Antibody variants against a prophage regulatory protein

Our target is a prophage regulatory protein from Hyphomicrobiales, possibly a single domain of it: MHTGAANDNFPERLLKLREVRAITSLGTSTIYRRMSVGTFPKPLVLSDACVRWKESTVLAWISALPVAA

We start from this antibody Fv, numbered sequentially along each chain: VH: QVQLQQPGAEVVKPGASVRLSCKASGYIFRDYYINWVKQRPGQGLEWIGNIDPLYGETNHNEKFKSKATLTADTSSSTAYMQLSSLTSDDSAVYYCARSRLGMLFFDYWGQGTTLTVSS VL: DVQMTQSPASLSVSVGETVTITCRASENIDGYLAWYQQKQGKSPQLLVYAASKLEAGVPSRFSGSGSGTQYSLKINSLQSEDFGSYYCQHYLGLPVTFGSGTKLEIK

Predicted complex (target, then binder):
Amino acid sequence: MHTGAANDNFPERLLKLREVRAITSLGTSTIYRRMSVGTFPKPLVLSDACVRWKESTVLAWISALPVAA
Amino acid sequence: QVQLQQPGAEVVKPGASVRLSCKASGYIFRDYYINWVKQRPGQGLEWIGNIDPLYGETNHNEKFKSKATLTADTSSSTAYMQLSSLTSDDSAVYYCARSRLGMLFFDYWGQGTTLTVSS
Amino acid sequence: DVQMTQSPASLSVSVGETVTITCRASENIDGYLAWYQQKQGKSPQLLVYAASKLEAGVPSRFSGSGSGTQYSLKINSLQSEDFGSYYCQHYLGLPVTFGSGTKLEIK
Repeated sequence: MHTGAANDNFPERLLKLREVRAITSLGTSTIYRRMSVGTFPKPLVLSDACVRWKESTVLAWISALPVAA
Repeated sequence: QVQLQQPGAEVVKPGASVRLSCKASGYIFRDYYINWVKQRPGQGLEWIGNIDPLYGETNHNEKFKSKATLTADTSSSTAYMQLSSLTSDDSAVYYCARSRLGMLFFDYWGQGTTLTVSS
Repeated sequence: DVQMTQSPASLSVSVGETVTITCRASENIDGYLAWYQQKQGKSPQLLVYAASKLEAGVPSRFSGSGSGTQYSLKINSLQSEDFGSYYCQHYLGLPVTFGSGTKLEIK
């Protein structure tokens, strides 16, 4: 089991849009709409039309969401 | 060690413009939105707008859209707000504040710049 | 725009007492609510986000609760460093707006 020590040298995973959709349950249009107003993290741009999200950023965003009533 | 450094005070004449600065340190500046918040003496807080320093995209409270222009310089890790056509109603403390990633609440605040518009 | 109504406007209390500050949104904000503390002459500091999640480093005597349009910040066993002003803020969408504040004064 990974200990989760303060040293975070664990390699970062870069997620494609479909992987982001899978772990967030958000649709494509919702993700892009939220990004334009600052309510979803922006991706890294690898090339023209090729973007990836850092897994750690997306997971941190999920953990900060309110719990539904 | 996240810090947002703002000048303590600015004094300007009515009708002029002023550019307020917010220098960030201790984190990756381009990754986080910077927000600007107005507080008049003894009064509450008003959100003015924000900027994505990476792409230069801005959002404004409609009340301030013609008053405030937001910019950022990633090479100096500094965000700017220019306020135009200054009047006494613009006298206030202005804070810059960093948004949590993908959220619209503010986890770190600058110390504020006290703007005095004096004729 | 969502309007935030905060009460009470001020409160005079003694160290050791328990305090509850309330905040009402003009429409459902789905738990997208933050609380800030502003000590005299200082900038605001984040206490709570997502209605009930305590920011790192904030003492456990602070707690947030609520859902829908009604939210509260509770301070158990008030300490001398807790005096100052408290603001709620919705962040469901833009523009974000703040409550008018609650000034907490020593009795």

Every structure and outcome here reflects how a prediction model sees the interface, and none is a laboratory measurement.

We begin with heavy G102A, in CDR-H3, where the glycine backbone hydrogen-bonds to the target's W61. The predicted outcome for engagement of the target is a large loss. The model can no longer place the antibody reliably. Perhaps the loop needs a backbone shape that comes easily to glycine, or has little room here. The starting design remains our baseline, the best so far.

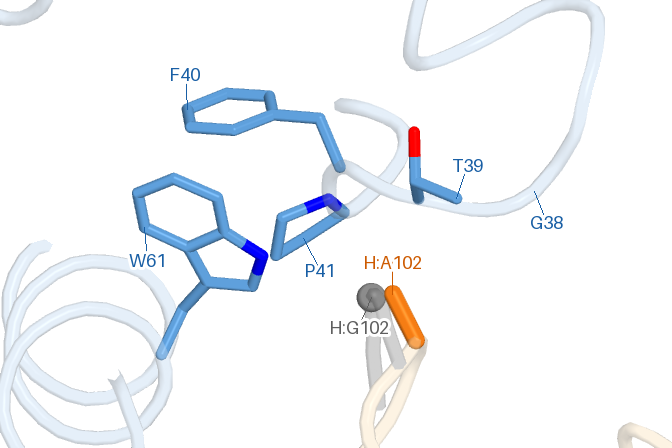
Heavy G102A near the target's G38 to P41 and W61, with the old side chain gray, the new one orange and target residues blue. In every panel, a dashed line is a polar contact in that particular model; the description keeps to bonds found in a majority of the models.

Next is heavy G102Q + light K53F. Besides that glycine, this replaces a CDR-L2 lysine that hydrogen-bonds to the backbone of the target's S63 and L65. Predicted binding is far weaker than the baseline's, and no dependable pose emerges. Phenylalanine cannot make the lysine's bonds, but losing the glycine could be enough by itself.

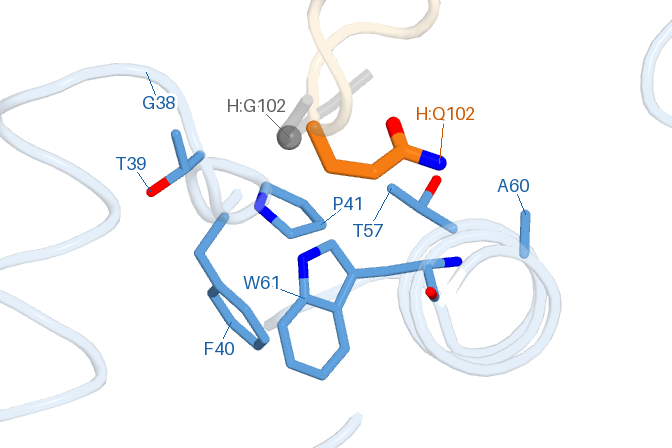
Heavy G102Q beside the target's G38 to P41, T57, A60 and W61.

Now take heavy E57K, which reverses the charge of a CDR-H2 residue that forms a salt bridge with the target's K42. This is likely an improvement. The bridge is gone, and the lysine only grazes the target's S36, so the contacts don't explain the gain. We carry heavy E57K into the baseline.

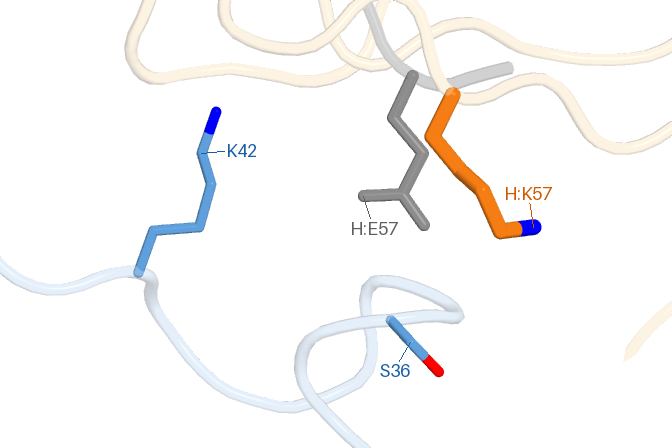
Heavy E57K with the target's S36 and K42.

Back in CDR-H3, we have heavy M103F. The methionine lies against the target's W61 and A64, and its backbone hydrogen-bonds to that of the target's G38. The effect on the antibody's predicted hold? Tighter. Phenylalanine keeps all of this and also reaches the target's L65. A broad, rigid ring probably covers this hydrophobic helix face better than a flexible chain does. This swap joins the baseline.

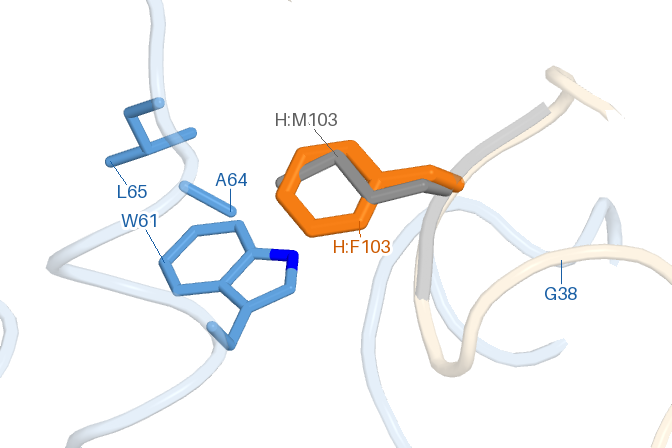
Heavy M103F with the target's G38, W61, A64 and L65.

Over in CDR-L2, light A50W replaces an alanine that rests against the target's P66. For engagement of the target, the prediction is a large loss, with no trustworthy placement of the antibody. Aromatic rings often pair well with proline, but there is probably too little space here for one.

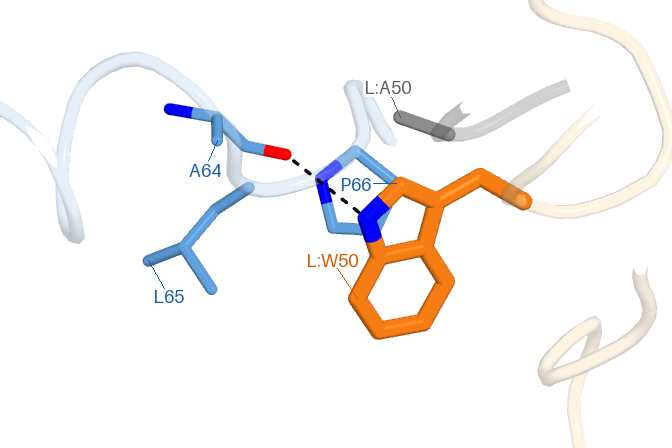
Light A50W near the target's A64, L65 and P66.

Consider heavy G102F + F103V. The glycine supplies the bond to the target's W61, while the phenylalanine bonds through its backbone to G38 and covers the target's W61, A64 and L65. This variant is expected to bind far more weakly than the baseline, and its pose is unresolved. Moving the ring back one position may both crowd the loop and uncover the patch, though we cannot separate those effects.

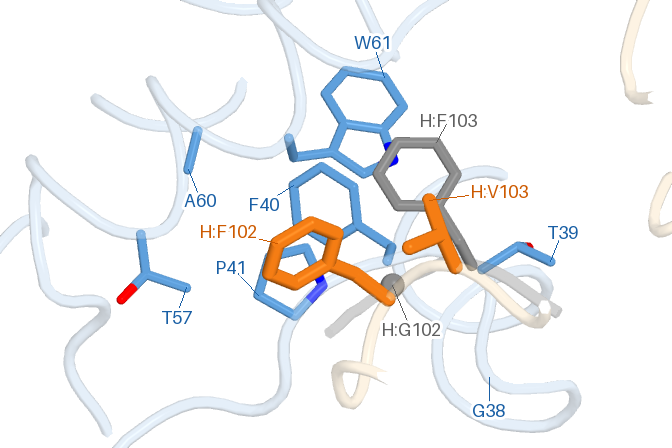
Heavy G102F + F103V near the target's G38 to P41, T57, A60 and W61.

That brings us to heavy Y33W + N59F. In the current baseline, the CDR-H1 tyrosine hydrogen-bonds to the backbone of the target's S36 and leans on G38, while the CDR-H2 asparagine just brushes S36. The pair is likely an improvement. Tryptophan gives up the hydrogen bond but spreads across the target's S36, V37 and G38, and phenylalanine also meets V37. Burying that valine plausibly helps, although neither swap can claim the credit alone. We keep both.

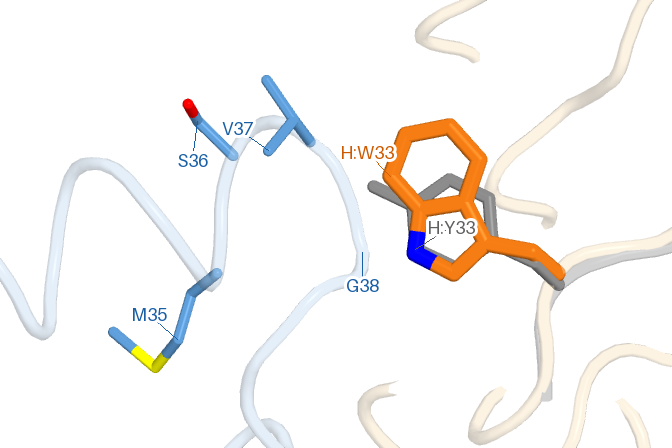
Heavy Y33W with the target's M35, S36, V37 and G38.

With heavy G102L + F103N, we return to the glycine bonded to the target's W61 and the ring lying over W61, A64 and L65. And the modelled hold? Far looser, with no credible pose. Leucine adds bulk where there was no side chain, and asparagine offers a polar group to a greasy surface. Either could be responsible.

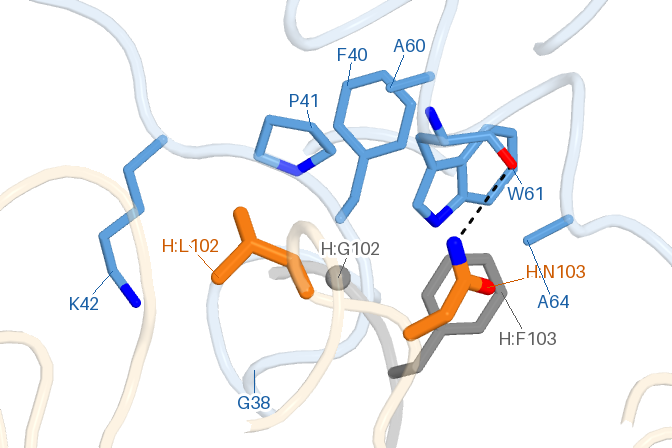
Heavy G102L + F103N near the target's G38, F40 to K42, A60, W61 and A64.

Heavy F103E changes only that ring, the one covering the target's W61, A64 and L65. The computed outcome for engagement is a large loss. The backbone bond to the target's G38 survives, but the side-chain packing disappears, and a new contact between light K53 and the target's A64 does not make up for it. Presumably the patch needs hydrophobic cover, which a carboxylate cannot give.

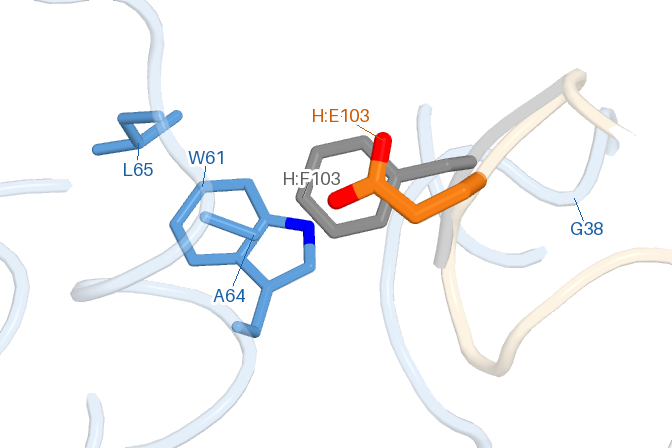
Heavy F103E with the target's G38, W61, A64 and L65.

Let's move to CDR-L1 and light D30A, where the aspartate only skims the target's P66. Predicted binding is on par with the baseline's. Alanine makes the same faint contact, suggesting that the charge contributes little at this edge. We leave the baseline alone.

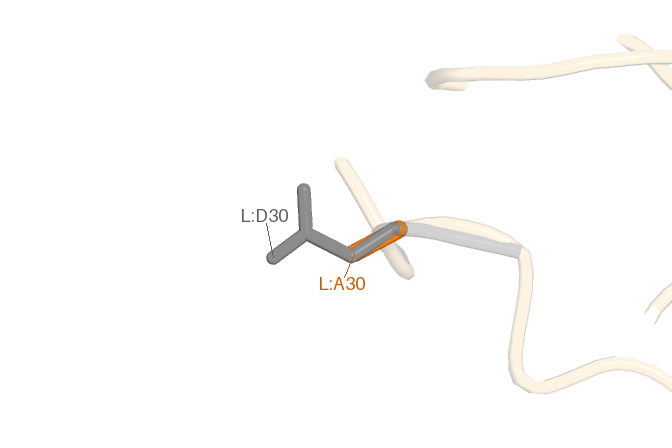
Light D30A, with no target residue close enough to be drawn.

Next door, light G31S adds a small side chain to a glycine that also just grazes the target's P66. This is likely a wash. Serine sits more fully against the proline, but that extra contact brings no evident benefit, and we don't adopt it.

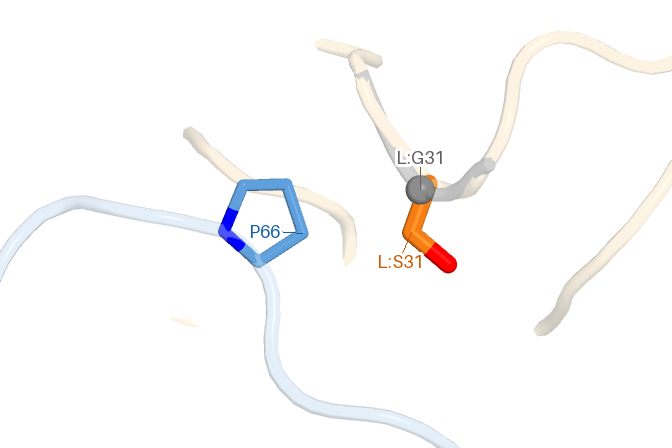
Light G31S beside the target's P66.

Light A50I revisits the alanine resting on the target's P66. The predicted hold becomes far looser, and the model settles on no reliable arrangement. Isoleucine is much smaller than tryptophan, yet it fares similarly, which suggests a close fit with room for only a small side chain.

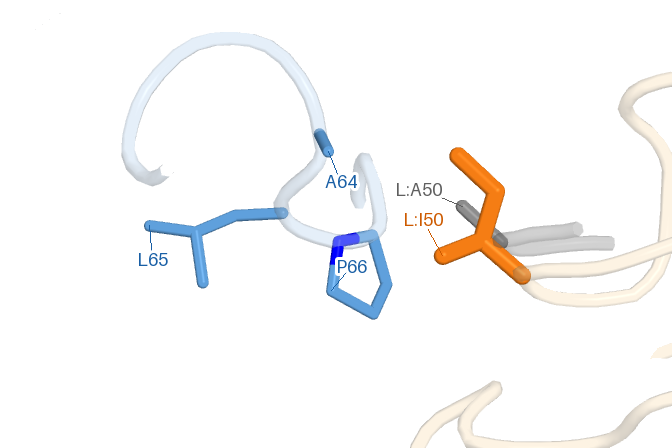
Light A50I near the target's A64, L65 and P66.

Now heavy G102S, again at the glycine whose backbone bonds to the target's W61. The predicted outcome for engagement is a loss, though short of a large one. Serine contacts the target's F40 and P41, but the W61 bond goes. Elsewhere, heavy R30 loses a backbone hydrogen bond to the target's K42, heavy D52 stops packing against that lysine, and heavy W33 leaves the target's S36. A side chain here seems to shift the wider interface. Since serine fares better than the smaller alanine, size cannot be the whole story.

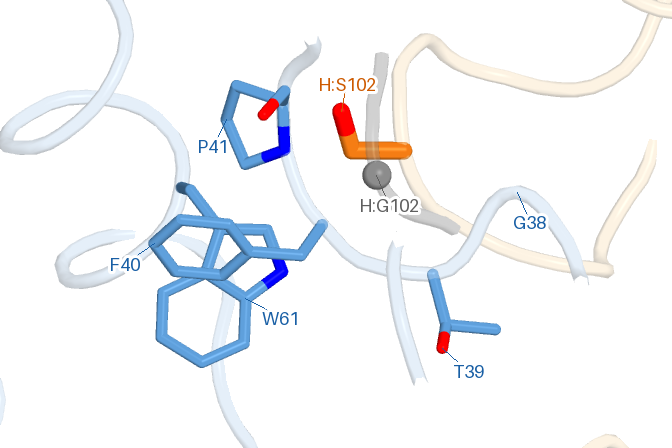
Heavy G102S with the target's G38 to P41 and W61.

Heavy F103L puts an aliphatic group in place of the ring that covers the target's W61, A64 and L65. Binding is predicted to be far weaker than the baseline's. Leucine still meets W61 and A64, but loses L65 and the backbone bond to the target's G38. Heavy R30 loses its bond to the target's K42, and heavy W33 comes off the target's S36 and V37. New contacts do appear: heavy D31 forms a salt bridge with the target's K54, heavy Y55 bonds to the backbone of the target's P43, and heavy F59 meets the target's G38. The antibody seems to reseat itself, so shape probably matters here as well as hydrophobicity.

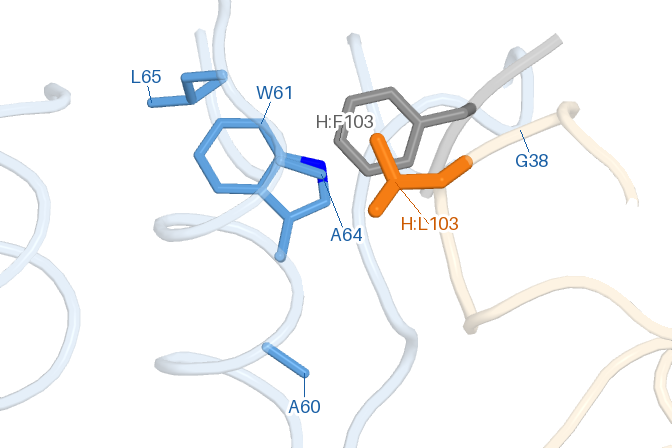
Heavy F103L with the target's G38, A60, W61, A64 and L65.

In CDR-L1, light Y32L replaces a tyrosine lying against the target's P66. The swap is likely a wash. Leucine keeps the contact, so a nonpolar surface appears to suffice, with no need for the ring or hydroxyl. The baseline keeps its tyrosine.

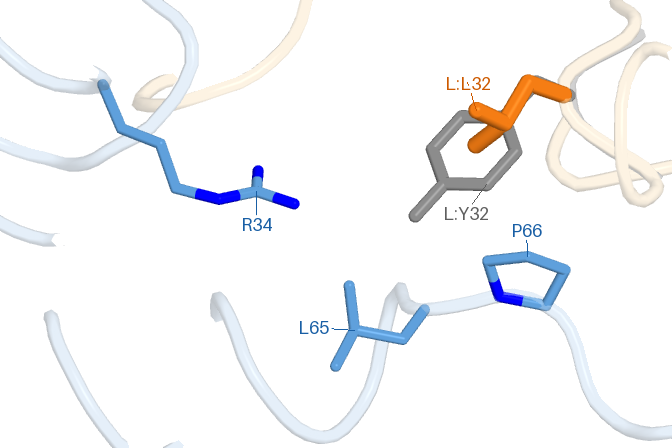
Light Y32L with the target's R34, L65 and P66.

Heavy L54N + L101P replaces two leucines. The first, in CDR-H2, lies along the target's K42, and the second, in CDR-H3, lightly brushes the target's P41, T57 and W61. The expected hold? Far looser. Asparagine hardly reaches K42, proline makes no consistent contact, and heavy K57 loses the hydrogen bond it makes in this baseline to the backbone of the target's S36. Weaker packing on the lysine or a distorted CDR-H3 could each account for the result.

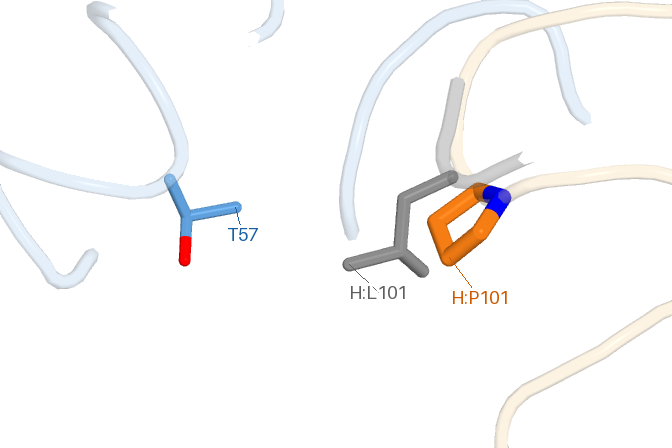
Heavy L101P near the target's T57.

Then there is heavy W33Q + L104E. The tryptophan spans the target's S36, V37 and G38, and the CDR-H3 leucine sits against the target's T39. The predicted outcome for engagement is a large loss, and the antibody's position becomes uncertain. Both swaps put polar groups where hydrophobic ones covered this stretch, a plausible cause that we cannot pin on either alone.

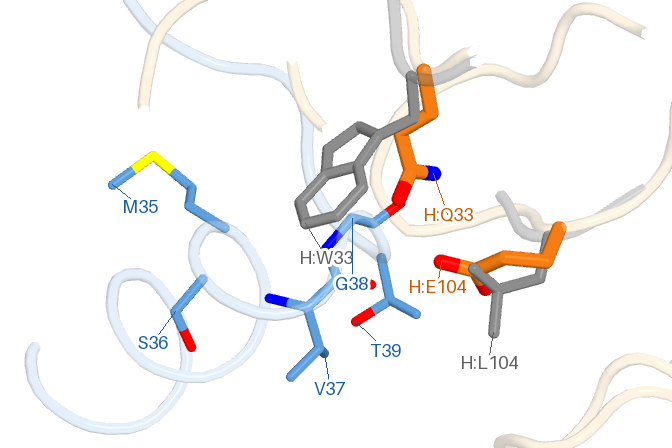
Heavy W33Q + L104E, laid onto the baseline's pose, near the target's M35 to T39.

So the best design overall carries heavy Y33W + E57K + N59F + M103F, with the light chain unchanged. It is predicted to bind far better than the start, and its interface is modelled with confidence.

Here is its sequence: VH: QVQLQQPGAEVVKPGASVRLSCKASGYIFRDYWINWVKQRPGQGLEWIGNIDPLYGKTFHNEKFKSKATLTADTSSSTAYMQLSSLTSDDSAVYYCARSRLGFLFFDYWGQGTTLTVSS VL: DVQMTQSPASLSVSVGETVTITCRASENIDGYLAWYQQKQGKSPQLLVYAASKLEAGVPSRFSGSGSGTQYSLKINSLQSEDFGSYYCQHYLGLPVTFGSGTKLEIK

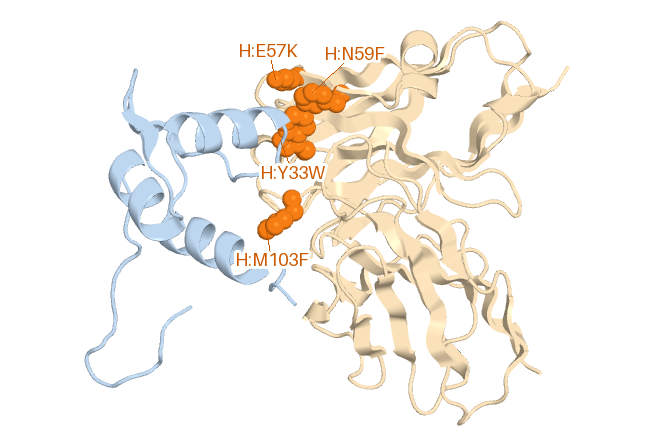
The whole final complex, with the target pale blue, the antibody pale orange and side chains that differ from the start as orange spheres.

What does this target want from a binder? The predictions favor glycine at heavy 102, with its backbone bonded to the target's W61, and phenylalanine at heavy 103, covering the target's W61, A64 and L65 while its backbone bonds to G38. They also favor hydrophobic cover over the target's S36 to T39, supplied by heavy W33, F59 and L104, though these were changed only in pairs. Lysine beats glutamate at heavy 57, while heavy R30, D52 and L54 engage the target's K42.

On the light chain, the predictions favor a small residue at 50 against the target's P66. Light Y49 rests on the target's A64 and light K53 bonds to the nearby backbone, but neither was tested alone. Light 30, 31 and 32 tolerate the modest swaps tried. What they warn against is a side chain at heavy 102, a charged or short branched one at heavy 103, and bulk at light 50.